# Nanobody design against molybdopterin converting factor

Target, molybdopterin converting factor: MEIQIISFGKISEFIAHQKLEISDISNTDELKAYLETSFPLLSNMKYKLSLNKDIVQENTAISNQDTVGIMPPFSGG

Starting nanobody (VHH): QVQLQESGGGLVQPGGSLRLSCAASGLIFSEHDFSWYRQAPGKERELVATTGSSGIYTQYADSVKGRFTISRDNAKNTVSLQMNSLKPEDTAVYYCNLLAAGPRSLIDYWGQGTQVTVSS

Folding the sequences together gives this model.
Amino acid sequence: MEIQIISFGKISEFIAHQKLEISDISNTDELKAYLETSFPLLSNMKYKLSLNKDIVQENTAISNQDTVGIMPPFSGG
Amino acid sequence: QVQLQESGGGLVQPGGSLRLSCAASGLIFSEHDFSWYRQAPGKERELVATTGSSGIYTQYADSVKGRFTISRDNAKNTVSLQMNSLKPEDTAVYYCNLLAAGPRSLIDYWGQGTQVTVSS
């Protein structure tokens, strides 16, 4: 399947906005493991995922053409 | 409350230049990415440029690459768009945008827009 990655803040300095082709990943927990393997800097920092603009709070299924955001924690609001 | 205010639009001849500015308040400016979008009459709003929180990451729509430059000034809490070599197809309302994390979802914040008209 293909997903759209968008990155925020300092994460965008080492993960570009891009489309990823993935085949063995079906949920956000599996995607998180893949991202931390692919971009080890993520494993050393706090970050959040979003799925189609919804903040991921628990393991969630991923569908083809979904948009995944990768962001540092925000203060305020 | 988050507020975005654009300025710098106007009427300019083809080949001319304009510099847009966006003042941001109600947030920690240095932690956020900002974008410029534009919307021409009868068309959907489209991404023009994005600047990352440090100013190192930038992205541009293919139609504006080499002509537009996005920049940010974290000391003044402003984002700017330098628009050079303007063409009639650049005519649009230009919007400053921030996509921020809310409690359960990402939230888009938009300014009111500033009109850019490129006409002879």

The site spans target strand residues Phe8, Ser50 and Met71, helix residues Ser12 and Glu13, and loops containing Gly9, His17, Lys53, Ile55 and Phe74. The starting binder meets it with all three CDRs, and CDR3 lies against Phe8, Lys53, Ile55, Met71 and Phe74. Residues are numbered sequentially along each chain, not by an antibody scheme.

All structures here are models, and their binding effects are computed rather than measured. Each round edits the incumbent, the best design so far.

## Round 1

With tyrosine in place of Ala101 in CDR3, the binder is predicted to bind more strongly than the incumbent. Alanine reaches only target Phe74. Tyrosine also lies against target Phe8, Met71 and Pro72 and hydrogen-bonds to the Pro72 backbone. A ring with a polar tip seems well suited to this hydrophobic patch. Elsewhere, binder Pro103 gains contact with target Phe74, while binder Ser54 loses its hydrogen bond to target Glu13. The edit is kept.

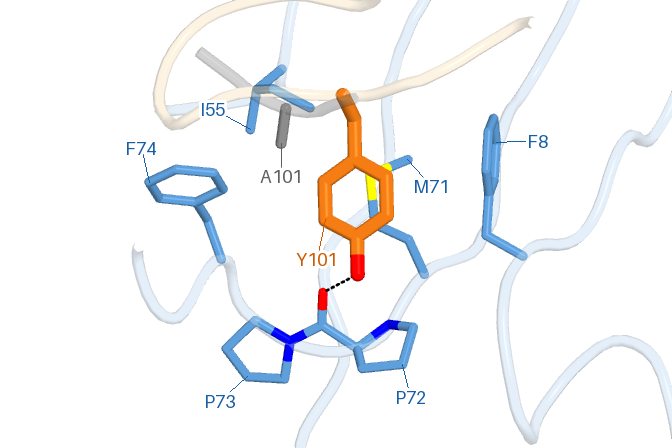
Tyrosine (new side chain, orange) in place of Ala101 (old, gray), with target Phe8, Met71, Pro72 and Phe74 in blue. In every panel, a dashed line is a polar contact in that particular model; the description keeps to bonds found in a majority of the models.

## Round 2

The variant with glycine in place of Leu106 in CDR3 performs far worse than the incumbent in prediction. Leucine nestles among target Phe8, Ser50, Lys53 and Met71, and its backbone hydrogen-bonds to that of Lys53. The variant has no reliable pose, probably because glycine leaves this space empty and makes the loop more flexible. Leu106 stays.

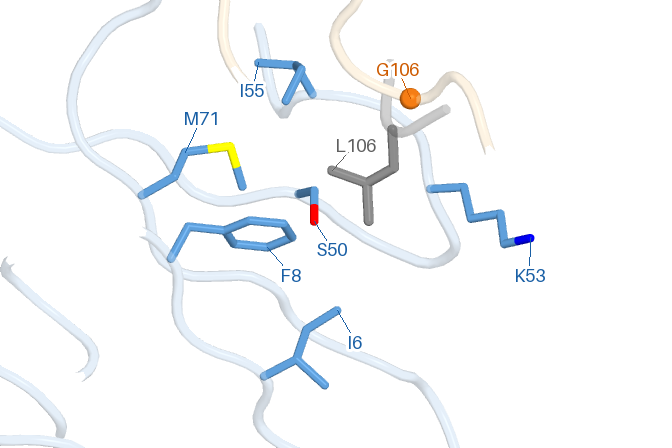
Glycine in place of Leu106, overlaid on the earlier pose, near target Phe8, Ser50, Lys53 and Met71.

## Round 3

Putting glycine in place of Tyr57 in CDR2 roughly preserves predicted binding. Tyrosine rests against target His17, whereas glycine makes no lasting contact, so the ring appears to contribute little in this design. The incumbent stands.

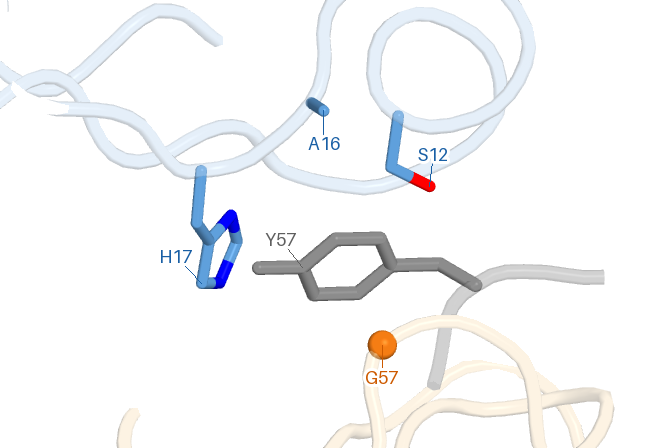
Glycine in place of Tyr57, near target Ser12, Ala16 and His17.

## Round 4

With tyrosine in place of Pro103, phenylalanine in place of Arg104 and tryptophan in place of Leu106, predicted binding gets much worse. These CDR3 positions normally meet target Phe74, the Ile55 backbone and the Phe8/Met71 patch, respectively. The variant cannot be placed with confidence. Three new rings may crowd the loop, though no single edit can be blamed. All are dropped.

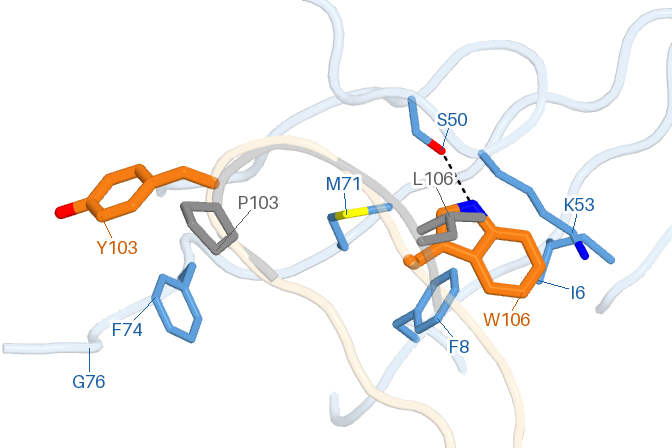
Tryptophan in place of Leu106 and tyrosine in place of Pro103, near target Phe8, Lys53, Met71 and Phe74.

## Round 5

A binder with glutamine in place of Ser105 in CDR3 is expected to bind about as strongly as the incumbent. Both side chains only graze target Lys53, Asp54 and Ile55, which may explain the tolerance. Binder Ser54 gains contact with target Glu13, to no evident benefit. Ser105 stays.

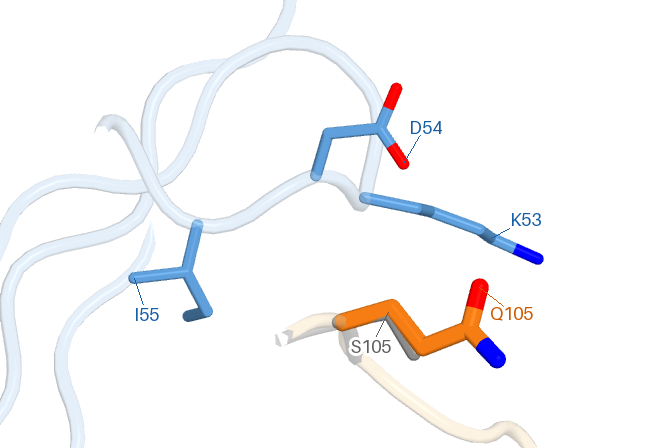
Glutamine in place of Ser105, beside target Lys53, Asp54 and Ile55.

## Round 6

The CDR1 variant with leucine in place of Glu31 and asparagine in place of Asp33 is predicted to outperform the incumbent. Position 31 remains peripheral, brushing target Phe8 and Gly9 instead of Gly77. Aspartate at 33 only skims target Ser7 and His17, but asparagine hydrogen-bonds to the Ser7 backbone and lies against Phe8. In CDR2, binder Ser53 and Ser54 gain hydrogen bonds to target Gly9 and Ser12, respectively.

Removing two negative charges near a hydrophobic surface may help, and an amide can donate a hydrogen bond where a carboxylate cannot. The two contributions cannot be separated, and both edits carry forward.

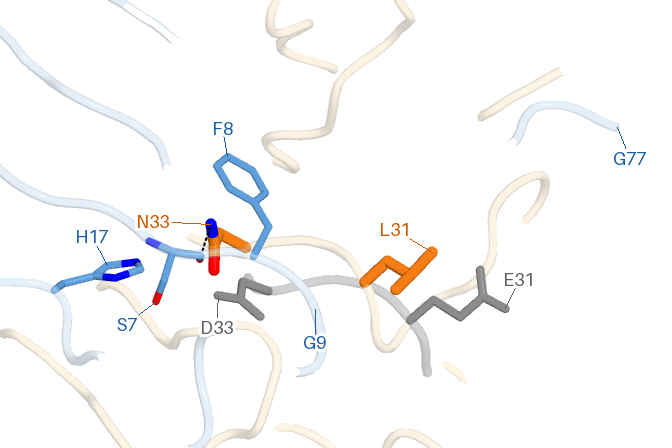
Asparagine in place of Asp33 and leucine in place of Glu31, near target Ser7, Phe8, Gly9 and His17.

## Round 7

Introducing serine in place of Leu99, proline in place of Gly102 and lysine in place of Asp108 greatly loosens predicted binding. In the incumbent's CDR3, Leu99 covers target Phe8, Gly102 grazes target Ile55 and Phe74, and Asp108 forms a salt bridge with target Lys53. No dependable pose emerges. Lost hydrophobic contact, a constrained backbone and repulsion between lysines are all plausible causes. None of the edits is kept.

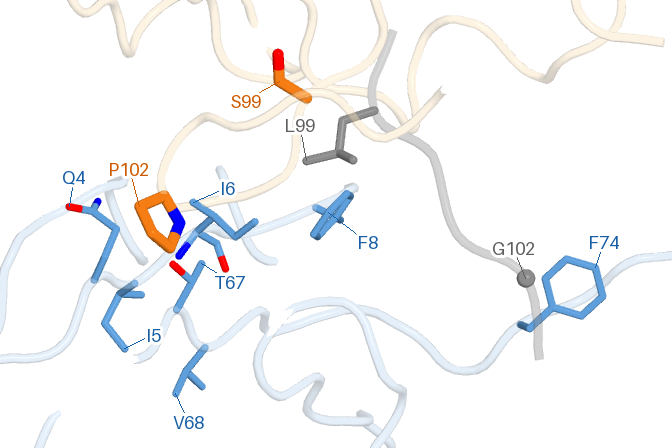
Proline in place of Gly102 and serine in place of Leu99, overlaid on the earlier pose, with target Ile6, Phe8 and Phe74.

## Round 8

With threonine in place of Ile28, threonine in place of Gly102 and tryptophan in place of Arg104, predicted binding gets much better. The edited residues' own contacts do not explain this. Position 28 in CDR1 still has no stable contact, 102 still grazes target Ile55 and Phe74, and 104 keeps its backbone hydrogen bond to Ile55.

Elsewhere, binder Leu31 settles against target Pro72, and binder Tyr57 gains packing and a hydrogen bond at target His17. Binder Ser53 and Ser54 lose their bonds to target Gly9 and Ser12. The binder may be seated slightly differently. All three edits carry forward.

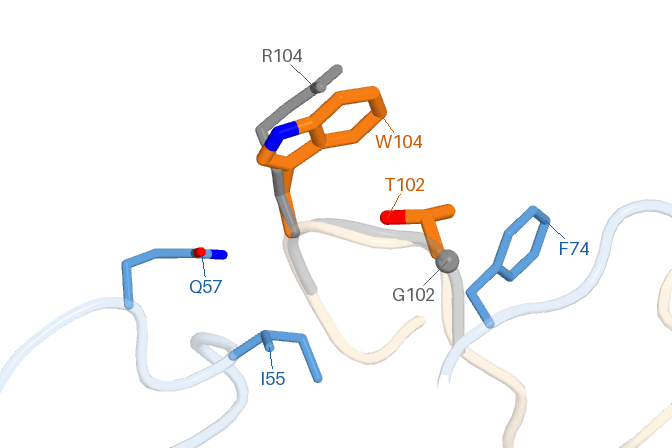
Tryptophan in place of Arg104 and threonine in place of Gly102, near target Ile55, Gln57 and Phe74.

## Round 9

With tyrosine in place of Ile56 and glutamine in place of Tyr57 in CDR2, the binder is predicted to bind more weakly. Position 56 gains firmer contact with target Glu13. However, Tyr57 now spans target Ser12, Ala16 and His17 and hydrogen-bonds to the His17 backbone, while glutamine retains only Ser12. The ring may matter more than it did in round 3, though the edit at 56 could also be responsible. Both are dropped.

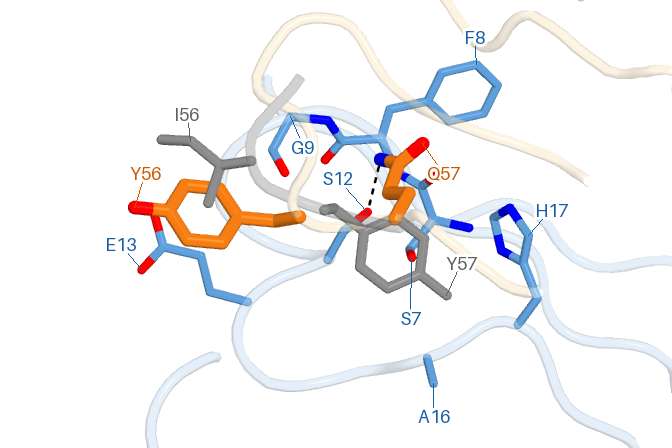
Glutamine in place of Tyr57 and tyrosine in place of Ile56, near target Ser12, Glu13, Ala16 and His17.

## Round 10

The variant with isoleucine in place of Leu31, tyrosine in place of His32 and aspartate in place of Pro103 fares far worse in prediction, and its pose is uncertain. In the incumbent, Leu31 meets target Pro72, His32 skims target Phe8, and Pro103 lies against target Phe74 while its backbone hydrogen-bonds to target Gln57. A charge beside Phe74 could be costly, as could reshaping CDR1. The incumbent stands.

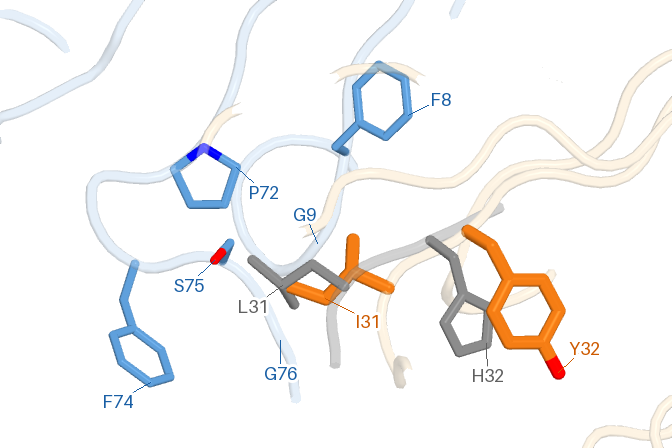
Isoleucine in place of Leu31 and tyrosine in place of His32, near target Phe8, Gly9, Pro72 and Phe74.

## Round 11

Installing glutamate in place of Gln59 and asparagine in place of Leu106 sharply weakens predicted binding and leaves no trustworthy pose. Gln59 in CDR2 rests on target His17 and hydrogen-bonds to its backbone, and glutamate lacks the amide donor. Asparagine is near leucine in size but polar, probably a poor match for target Phe8 and Met71. Neither edit is kept.

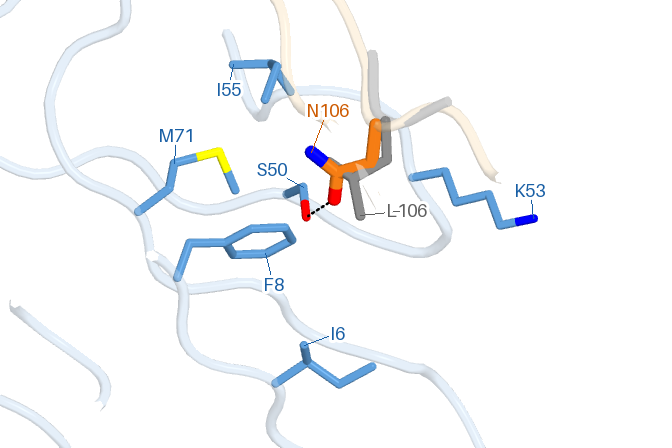
Asparagine in place of Leu106, near target Phe8, Ser50, Lys53 and Met71.

## Round 12

With phenylalanine in place of Tyr101 and isoleucine in place of Trp104, computed binding gets much worse. Phenylalanine touches target Phe8, Met71 and Pro72 but loses Phe74 and, lacking a hydroxyl, the Pro72 hydrogen bond. Isoleucine retains the backbone bond to target Ile55. Binder Leu31 and Gln59 lose their contacts as binder Ser53 returns to target Gly9, suggesting a shifted fit that either edit could cause. Both are dropped.

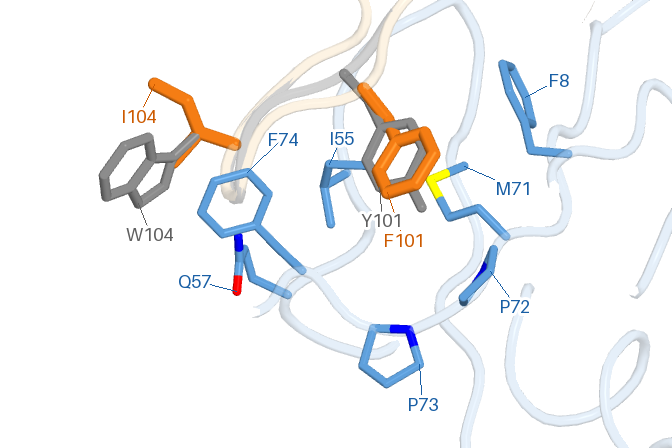
Phenylalanine in place of Tyr101 and isoleucine in place of Trp104, near target Phe8, Ile55, Met71, Pro72 and Phe74.

## Round 13

With threonine in place of Asn33, phenylalanine in place of Ile56 and valine in place of Leu99, the binder is expected to bind far more weakly. Threonine loses the hydrogen bond to target Ser7 and only brushes target Phe8. Valine still touches Phe8, and phenylalanine gains contact with target Glu13. Shorter side chains around Phe8 may be the problem, but no edit is isolated. The incumbent stands.

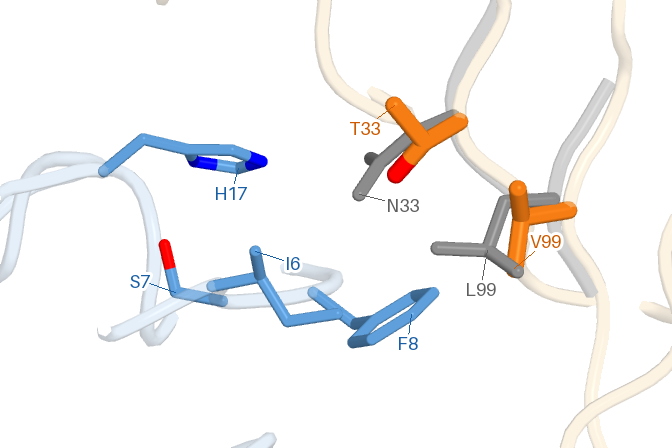
Threonine in place of Asn33 and valine in place of Leu99, near target Ile6, Ser7, Phe8 and His17.

## Round 14

The variant with methionine in place of Ser54 in CDR2 is predicted to perform on par with the incumbent. Neither residue holds a contact with the target, so the extra hydrophobic bulk presumably has nothing to cover. Ser54 stays.

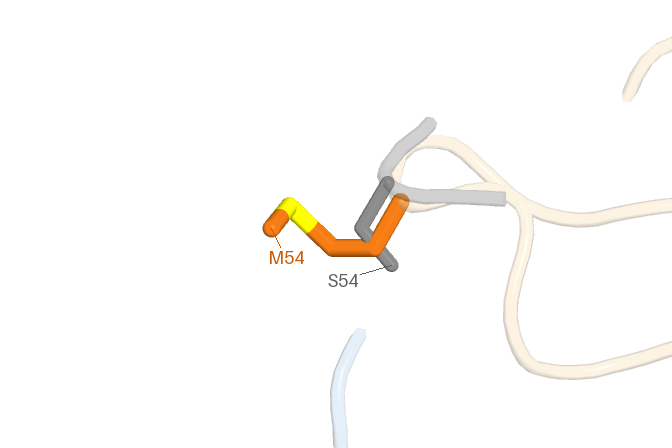
Methionine in place of Ser54, with no target residue close enough to draw.

## Round 15

Putting asparagine in place of Gln59 greatly loosens modelled binding. The amide remains, but on a side chain one carbon shorter, and it loses the hydrogen bond and close packing at target His17. Binder Tyr57 also leaves His17, touching target Ile15 instead. Binder Leu31 leaves target Pro72, and binder Ser53 returns to target Gly9. Glutamine's reach appears to hold the wider arrangement together, and Gln59 stays.

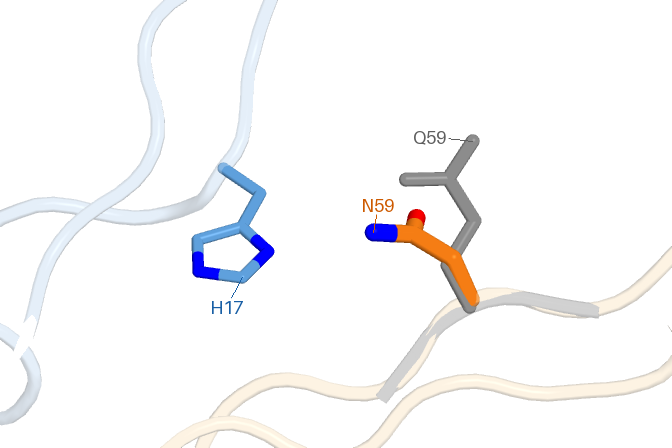
Asparagine in place of Gln59 beside target His17, with the old binder overlaid on the new pose.

## Round 16

With isoleucine in place of Tyr57 and phenylalanine in place of Tyr101, predicted binding gets much worse. Isoleucine keeps target Ser12 and Ala16 but loses His17. Phenylalanine covers target Phe8, Met71, Pro72 and Phe74 without the Pro72 hydrogen bond. As in round 12, binder Leu31 leaves target Pro72 and binder Ser53 bonds to target Gly9. The recurrence suggests that the Tyr101 hydroxyl matters, although it is never removed alone. Both tyrosines stay.

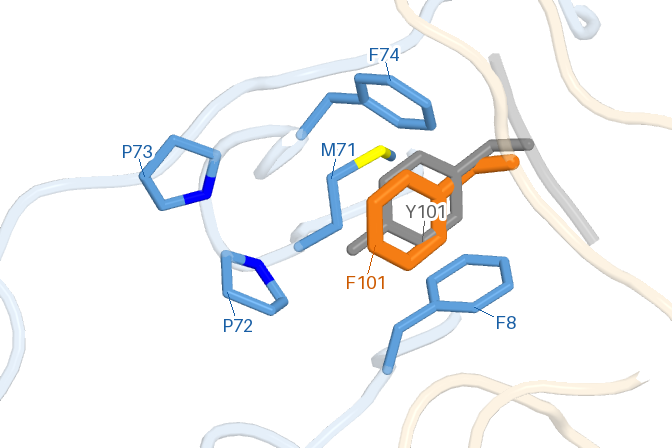
Phenylalanine in place of Tyr101, near target Phe8, Met71, Pro72 and Phe74.

## Round 17

With leucine in place of Asn33, phenylalanine in place of Pro103 and tyrosine in place of Leu106, the binder is predicted to bind far more weakly. No convincing pose is found. Leucine cannot reproduce the amide's hydrogen bond to target Ser7, and the two rings may be too bulky for the spaces beside target Phe74 and Met71. All three edits are dropped.

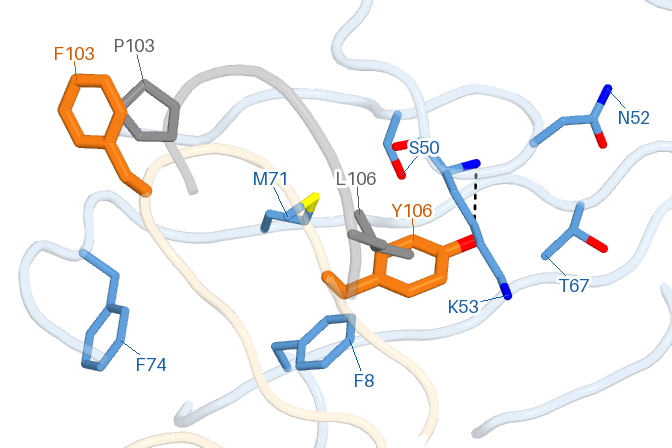
Tyrosine in place of Leu106 and phenylalanine in place of Pro103, near target Phe8, Lys53, Met71 and Phe74.

## Round 18

The variant with threonine in place of Ser105, histidine in place of Leu106 and alanine in place of Asp108 performs far worse in prediction, with no settled pose. Position 105 is peripheral and tolerates glutamine. The likelier causes are a polar ring against target Phe8 and Met71 and the loss of the salt bridge to target Lys53. The incumbent stands.

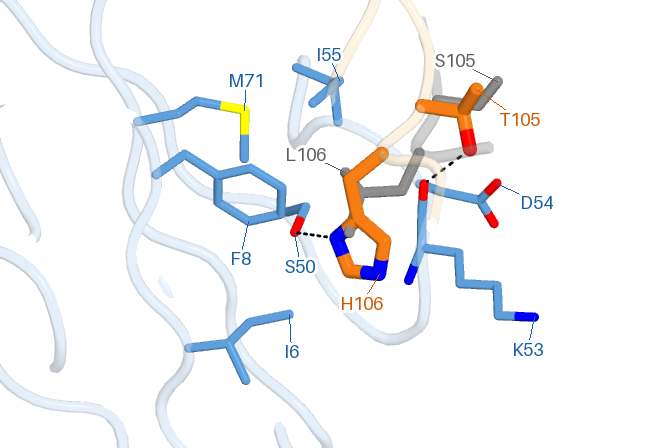
Histidine in place of Leu106 and threonine in place of Ser105, near target Phe8, Lys53, Asp54, Ile55 and Met71.

## The best design

The best design comes from round 8 and carries Thr28, Leu31, Asn33, Tyr101, Thr102 and Trp104. It is predicted to bind far better than the starting nanobody, and its interface is modelled with confidence.

Final sequence: QVQLQESGGGLVQPGGSLRLSCAASGLTFSLHNFSWYRQAPGKERELVATTGSSGIYTQYADSVKGRFTISRDNAKNTVSLQMNSLKPEDTAVYYCNLLAYTPWSLIDYWGQGTQVTVSS

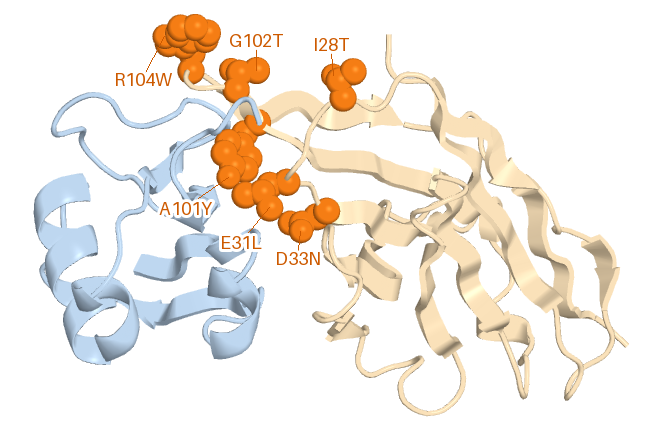
The final complex, with the target in pale blue, the binder in pale orange and side chains that differ from the start as orange spheres.

## What this target wants

The predictions favor hydrophobic cover over target Phe8, Met71 and Phe74, supplied by binder Leu99, Tyr101, Pro103 and Leu106. Position 101 suits a ring with a hydroxyl that reaches the target's Pro72 backbone. Position 106 appears to need a medium-sized aliphatic side chain. Every variant replacing that leucine loses a reliable pose, although only glycine is tested alone.

Around this core, the models favor neutral side chains that reach the target's backbone: binder Asn33 to Ser7, and binder Gln59 and Tyr57 to His17. Binder Leu31 covers target Pro72, binder Asp108 pairs with target Lys53, and CDR3 forms backbone hydrogen bonds with target Lys53 and Ile55. Thr28, Thr102 and Trp104 are supported only as a set.

The predictions argue against shortening Gln59 or removing the side chain at 106. With less certainty, they also disfavor bulky or polar residues at 106, replacing Pro103, and losing the Tyr101 hydroxyl, the Asn33 amide or the Asp108 charge. Binder positions 54 and 105 each tolerate the larger side chain tried there alone, without a predicted gain.